Target, a gelsolin-like domain-containing protein from Gnathostomata: MPTVVAEAFKNISKSPGLQIWTIEKMEVVPLPPKAYGTFFEGDCYLILSISKTARGTSEALHYWIGKESSQDEQGAAAMYVTQLDDSLGGGPTQYRETQGYESPEFKSYFKSGIL

Starting design, a 90-residue minibinder: SEVLKKKRKVLMQMIVFVTEFFILLQNMIKKFIRFLERAAEDSDDEEDKETLRRLIRQFRAFLKNLRENARRLVEEMQRVLAELEEEEDQ

Here is the predicted structure of the unmutated complex.
Amino acid sequence: MPTVVAEAFKNISKSPGLQIWTIEKMEVVPLPPKAYGTFFEGDCYLILSISKTARGTSEALHYWIGKESSQDEQGAAAMYVTQLDDSLGGGPTQYRETQGYESPEFKSYFKSGIL
Amino acid sequence: SEVLKKKRKVLMQMIVFVTEFFILLQNMIKKFIRFLERAAEDSDDEEDKETLRRLIRQFRAFLKNLRENARRLVEEMQRVLAELEEEEDQ
Repeated sequence: MPTVVAEAFKNISKSPGLQIWTIEKMEVVPLPPKAYGTFFEGDCYLILSISKTARGTSEALHYWIGKESSQDEQGAAAMYVTQLDDSLGGGPTQYRETQGYESPEFKSYFKSGIL
Repeated sequence: SEVLKKKRKVLMQMIVFVTEFFILLQNMIKKFIRFLERAAEDSDDEEDKETLRRLIRQFRAFLKNLRENARRLVEEMQRVLAELEEEEDQ
């Protein structure tokens, strides 16, 4: 389980857009942009959404739980989203997204839908 | 042994539950802080603004402590889990 801040979170982009990571062998790794929106039901994912608003930027964090993911992966996803939140100063809301029951906001990030 | 496997499974479930419970608490506190910030921004009374700013600082300090305590608790549970894994390997 993660007890050290993931290396992937030390240099997070603050530019508007999506940043997605997956958990492989209990470690956070970036998801290639070509794979954005393709989520395997055996895995969990972390999503940072940065939007431009009238008063600056708005940040939202999500951790996505595949219906066939292990408890180890689910626990890691929850813990890593907390680390990611800490790296961002603790401002964003941290949303849990379950496969098949994703929020409208989360679905809106993926124009072609979630696979 | 089956007893050790069951203990490990239960502890893992507890780690997930505790972690997610603290996420929900943090979200609630963050929402309340944003409500107070809006109220302070909208007020024309400097005394009210000062009171709201003091409350905001207090809730922010509470949130910081909550996050640290949650981290320590989860880390302790992870250490216990690691010890169970070592016993299983013996």

The site comprised a helical stretch of the target (Q71 to D86), neighbouring strands (Y63 and T93 to R96) and loops including R55 and G89 to P92. Binder helix 1 ran across these elements, while helix 2 lay near target M79, D85 and D86. All structures and binding outcomes here came from computation, not experiment. Each mutant was made from and compared with the template, the best design up to that point.

## Mutant 1: I23M

Binder I23, in helix 1, rested against target Y63, A78 and Q94. I23M was predicted to disfavor complex formation. No reliable binding geometry emerged, but the flexible methionine may have supported this patch less well than the branched isoleucine in the starting design.

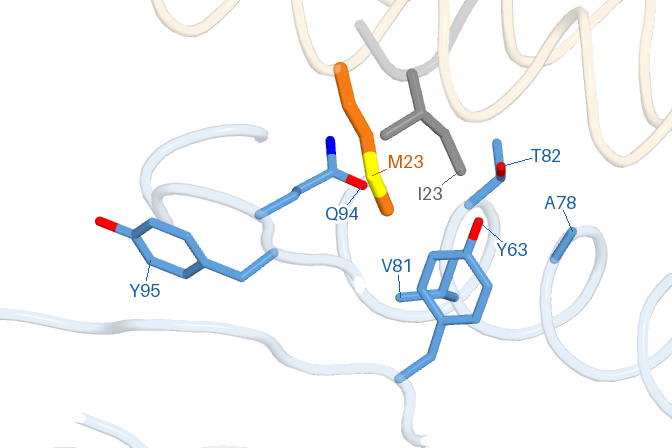
I23M near target Y63, A78 and Q94, with the old side chain gray, the new one orange and target residues blue. Throughout, dashed lines are the polar contacts of just the one model drawn; only those that persist from model to model count as bonds in the text.

## Mutant 2: E20H and R34K

In helix 1, E20 lay against target Y63 and R96, hydrogen-bonding to the first and forming a salt bridge with the second. R34 hydrogen-bonded to target T93 and the G91 backbone. With E20H and R34K, predicted engagement was severely impaired. The complex could not be modelled with confidence. Losing the negative charge beside R96 was a plausible cause, although the edits were not separated.

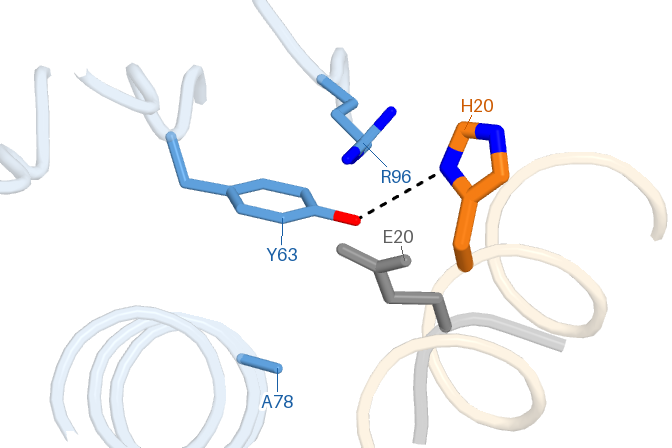
E20H beside target Y63, A78 and R96.

## Mutant 3: R71V

Binder R71, in helix 2, formed a salt bridge with target D86. Carrying R71V, the binder was expected to underperform the template. Its placement was uncertain. Valine is uncharged and less favorable in a helix than arginine, and either property could have mattered.

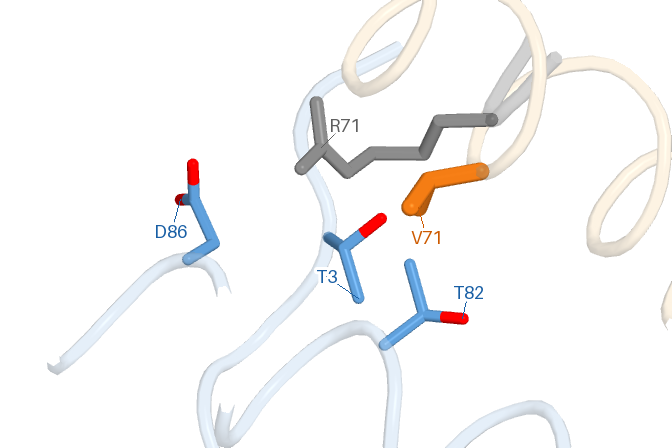
R71V with target T3, T82 and D86.

## Mutant 4: I23L

This edit replaced the isoleucine that met target Y63, A78 and Q94 with its isomer. After I23L, predicted affinity was far lower, and no dependable pose was found. Leucine branches one carbon farther from the backbone, so the result suggested that shape mattered here beyond hydrophobicity.

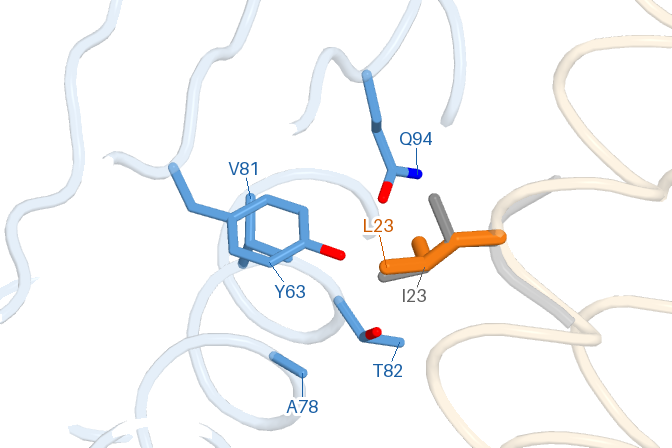
I23L among target Y63, A78, V81, T82 and Q94.

## Mutant 5: Q13E and K30D

In helix 1, Q13 touched target Q71. K30 formed a salt bridge with target D85, lay against G90 and hydrogen-bonded to the G90 and P92 backbone. Together, Q13E and K30D strongly disfavored binding in the prediction, leaving the pose unresolved. Aspartate cannot donate those hydrogen bonds and might have repelled D85, but Q13E could also have contributed.

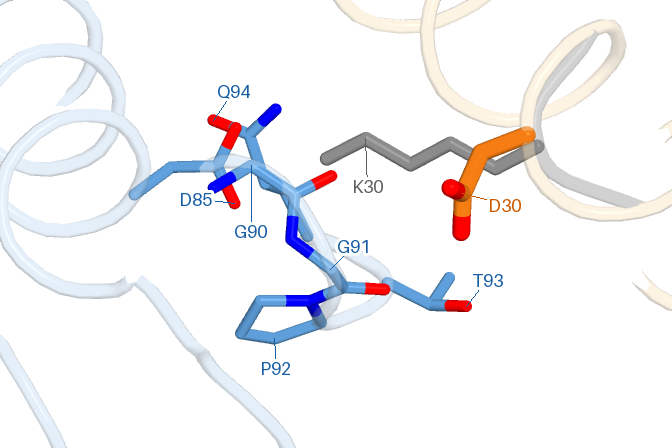
K30D, laid onto the earlier design's pose, near target D85 and G90 to Q94.

## Mutant 6: Q78E

Binder Q78, in helix 2, contacted target M1 and M79. Q78E likely disfavored complex formation. The glutamate kept only M1, and binder R71 lost its salt bridge to target D86. A charge may have been poorly suited to these nonpolar neighbours.

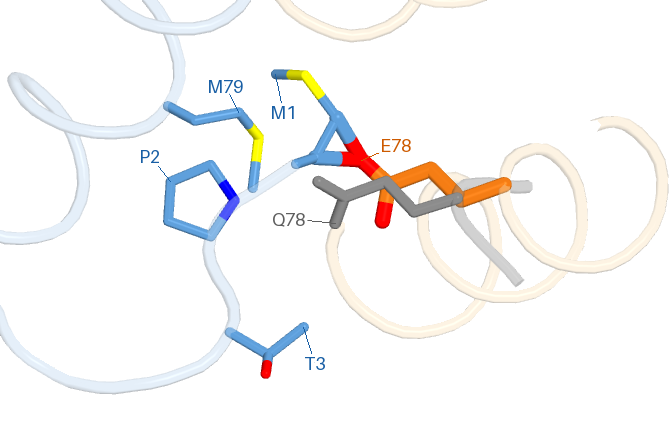
Q78E near target M1, P2, T3 and M79.

## Mutant 7: E20L

Binder E20 held target Y63 by a hydrogen bond and R96 by a salt bridge. With E20L, engagement was predicted to be greatly impaired. No trustworthy arrangement of the chains resulted. Leucine can make neither interaction, which pointed to a need for the carboxylate.

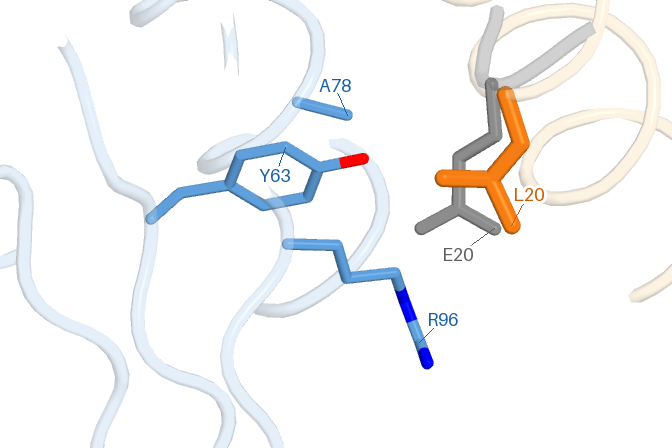
E20L beside target Y63, A78 and R96.

## Mutant 8: T19V

Binder T19, in helix 1, sat against target A78 and M79. With T19V included, the binder was expected to outbind the template, and this mutant became the new template. Valine kept both contacts, and exchanging a hydroxyl for a methyl probably suited the nonpolar surface. The gain came although binder E20 no longer lay against target R96, binder V74 left target M79, and binder R71 lost its salt bridge to target D86.

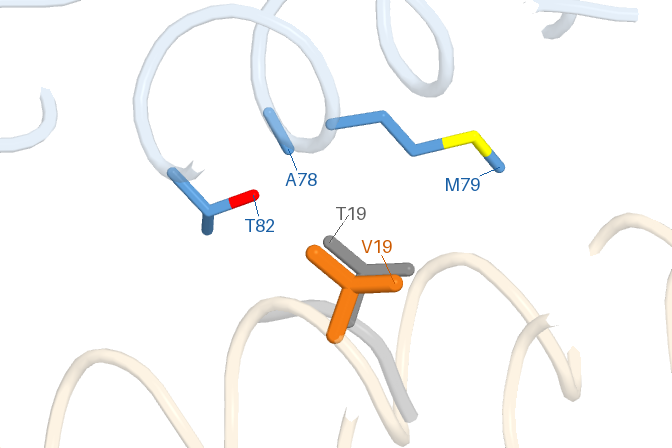
T19V against target A78, M79 and T82.

## Mutant 9: I15F

Binder I15, in helix 1, only grazed target M79. After I15F, computed affinity was lower. Phenylalanine and binder V74 both met M79, and binder R67 reached target G89 and G90. However, binder V19 lost M79 and binder R38 lost target R55. The ring may have displaced useful packing.

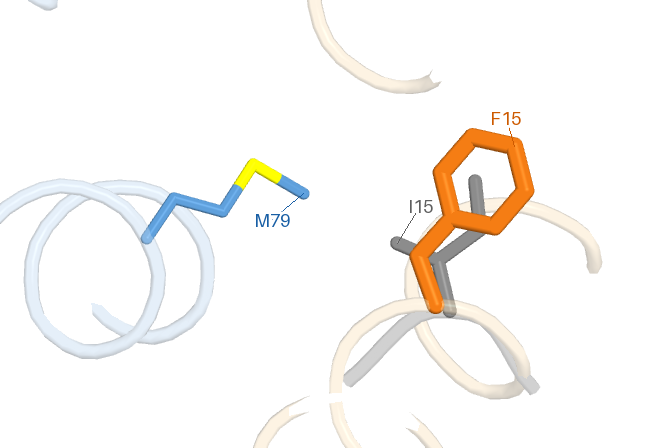
I15F next to target M79.

## Mutant 10: Q26R

Binder Q26, in helix 1, hydrogen-bonded to target Q94. Applied to the template, Q26R was predicted to disfavor binding. Arginine formed a salt bridge with target D85 and a hydrogen bond to the G90 backbone, but the pose shifted. Amid other contact changes, binder V19 left target M79, E20 lost its hydrogen bond to target Y63, and N27 left target T93. The new bonds may not have repaid the rearrangement.

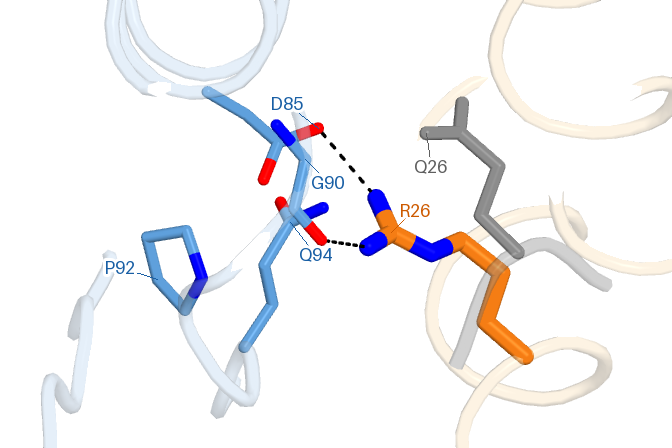
Q26R with target D85, G90, P92 and Q94.

## Mutant 11: E20D and A70R

Binder E20 bonded to target Y63 and R96, whereas A70, in helix 2, had no stable target contact. E20D with A70R likely favored complex formation, and both were carried forward. The shorter D20 retained the hydrogen bond and salt bridge. R70 lay against target T82, formed salt bridges with D85 and D86, and hydrogen-bonded to Q94.

The pose shifted, bringing binder M12 against target D72, G75 and M79. Binder V19 lost target M79, N27 lost target T93, and K30 lost its salt bridge to target D85. Arginine's fit to the acidic patch was a plausible source of the gain, but neither edit was tested alone.

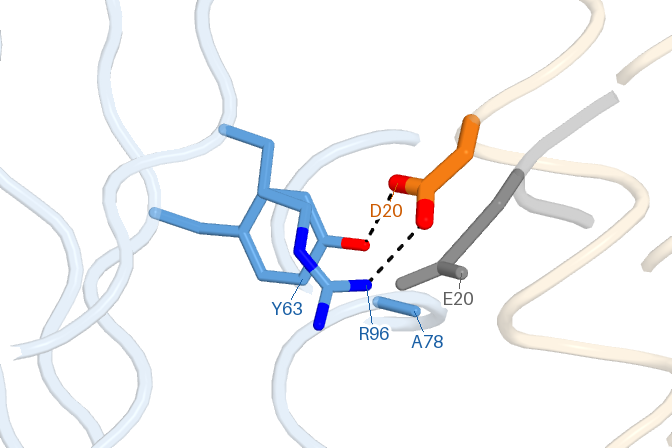
E20D beside target Y63, A78 and R96.

## Mutant 12: K9L

Binder K9, in helix 1, made marginal contact with target Q71. With K9L, predicted engagement was preserved, and the template was retained. Leucine only brushed target Q71 and D72, probably burying too little surface to matter.

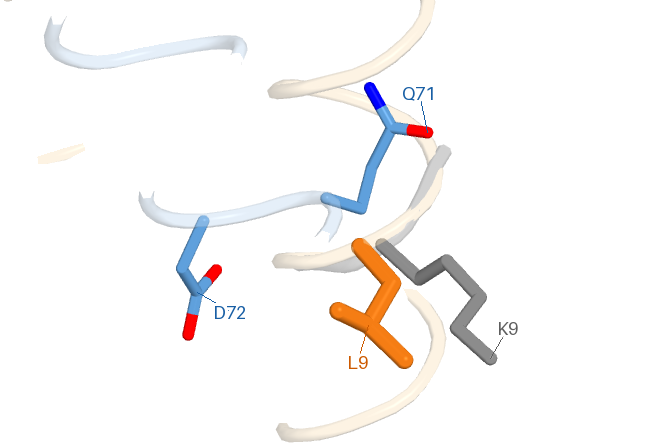
K9L near target Q71 and D72.

## Mutant 13: D20L

Binder D20 hydrogen-bonded to target Y63 and paired with R96. With D20L, the binder was expected to fall far short of the template. Leucine merely skimmed target Y63, A78 and R96, and the pose moved. New contacts elsewhere came with the loss of those from binder R8 and M12 to target D72, and from M12 to target Q71. As with E20L, the carboxylate appeared to be an anchor.

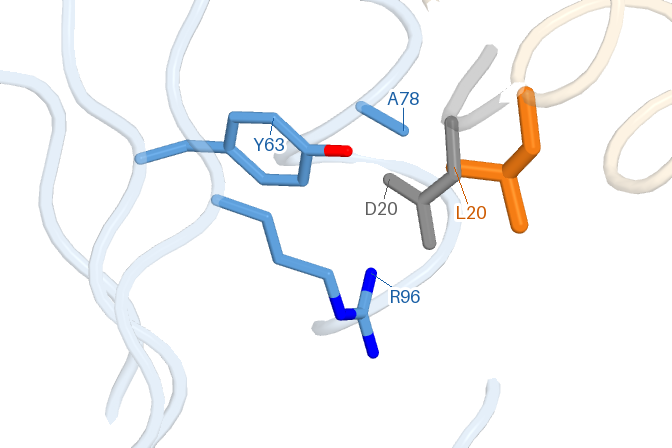
D20L beside target Y63, A78 and R96.

## Mutant 14: M12R

Binder M12, in helix 1, lay across target Q71, D72, G75 and M79. After M12R, modelled affinity was lower. Arginine kept Q71 and D72 and formed a salt bridge with the latter, but gave up G75 and M79, while binder R8 lost its own bridge to D72. The edit seemingly sacrificed nonpolar packing just to replace one ion pair with another.

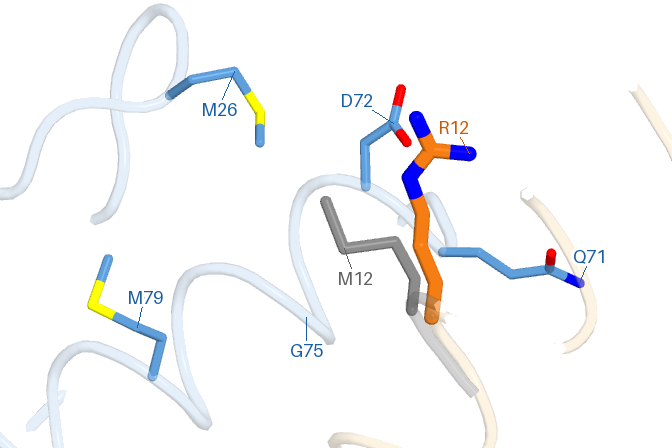
M12R among target M26, Q71, D72, G75 and M79.

## Mutant 15: R8K

Binder R8, in helix 1, formed a salt bridge with target D72. R8K was approximately binding-neutral in the prediction and was not adopted. Lysine scarcely reached D72, suggesting that this peripheral bridge contributed little.

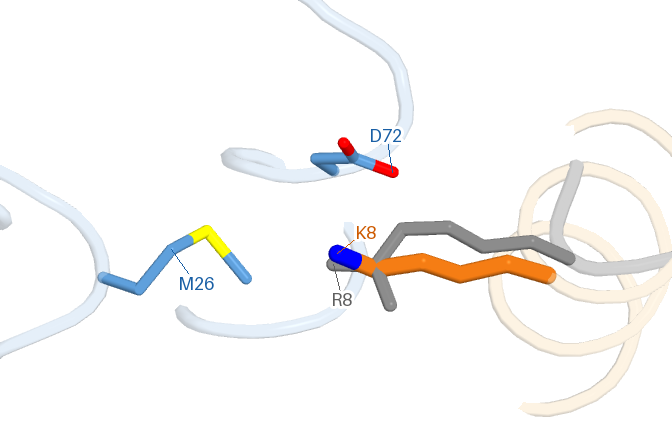
R8K near target M26 and D72.

## Mutant 16: Q26L

Binder Q26 still hydrogen-bonded to target Q94. Q26L likely favored complex formation, and it entered the template. Leucine made only slight contact with Q94, while binder R70 gained packing against target D85. Unlike arginine at position 26, leucine would not compete for D85, and it may have helped R70 settle or stabilized helix 1. Its own contacts did not explain the gain.

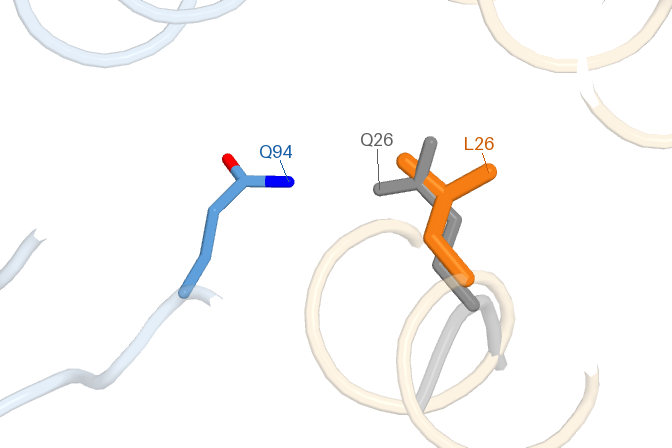
Q26L next to target Q94.

## Mutant 17: I23M

In the current template, binder I23 touched target Y63 and Q94. With I23M, engagement was now predicted to be preserved, and isoleucine was kept. Methionine held both contacts and added target V81 and Y95 without a net benefit. Since the same edit had been unfavorable in the starting design, its effect appeared to depend on the surrounding interface.

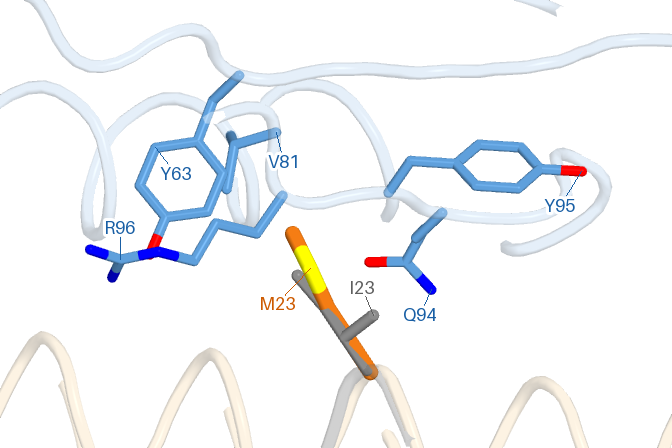
I23M among target Y63, V81, Q94, Y95 and R96.

## Mutant 18: I23H

This edit put a polar ring where binder I23 met target Y63 and Q94. Carrying I23H, the binder was expected to underperform the template. Histidine kept both contacts and added a hydrogen bond to Q94, which perhaps did not offset the cost of partly burying a rigid, polar group.

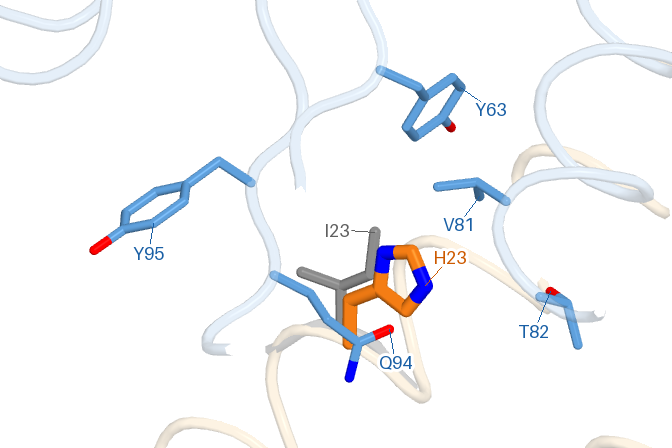
I23H among target Y63, V81, T82, Q94 and Y95.

## Mutant 19: E86A

Binder E86, in helix 2, had no persistent contact with the target. After E86A, predicted affinity was about the same, and the edit was not kept. Alanine likewise made no lasting contact, consistent with a position outside the interface.

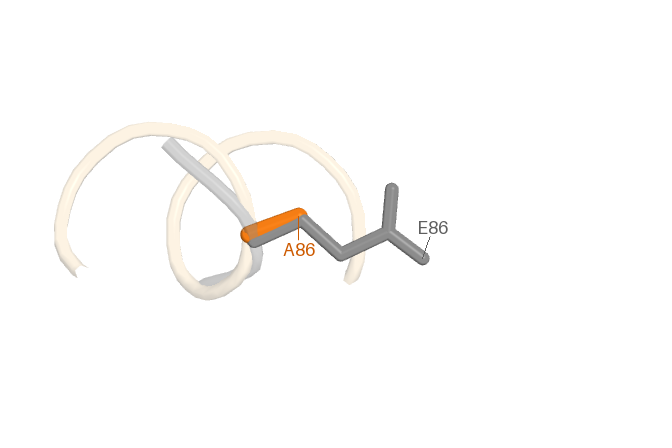
E86A, with no target residue close enough to be drawn.

## Final design and target preferences

The best design was mutant 16, carrying T19V, E20D, Q26L and A70R. It was predicted to bind far better than the starting design, with a confidently modelled interface.

Final sequence: SEVLKKKRKVLMQMIVFVVDFFILLLNMIKKFIRFLERAAEDSDDEEDKETLRRLIRQFRAFLKNLRENRRRLVEEMQRVLAELEEEEDQ

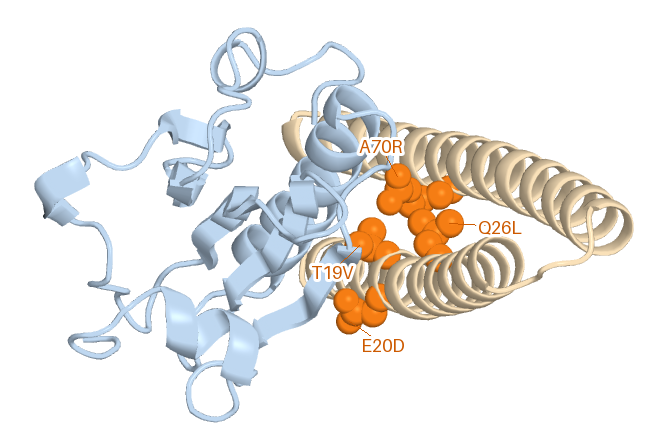
The whole final complex, with the target pale blue, the binder pale orange and side chains that differ from the start as orange spheres.

The predictions favored an acidic residue at binder position 20, bonded to target Y63 and R96; leucine there was strongly disfavored in both backgrounds. Around it, they favored nonpolar side chains of suitable shape: methionine at 12 over target G75 and M79, valine at 19 against target A78 and T82, and isoleucine at 23 against target Y63 and Q94. Methionine at 23 was tolerated only in the later template. At 26, leucine was preferred despite the loss of a hydrogen bond.

Target D85, D86 and the adjoining loop appeared to suit basic partners. In the final model, binder R70 engaged both acids, R67 engaged D86 and the G89 backbone, and K30 bonded to the G90 and P92 backbone, although none was tested by a single edit.

The predictions argued against new charges at binder positions 12, 26 and 78, an aromatic ring at 15, leucine or histidine at 23, and valine at 71. The edits tried at 8, 9 and 86 made little difference. Added contacts often brought no computed benefit, particularly when they displaced existing ones.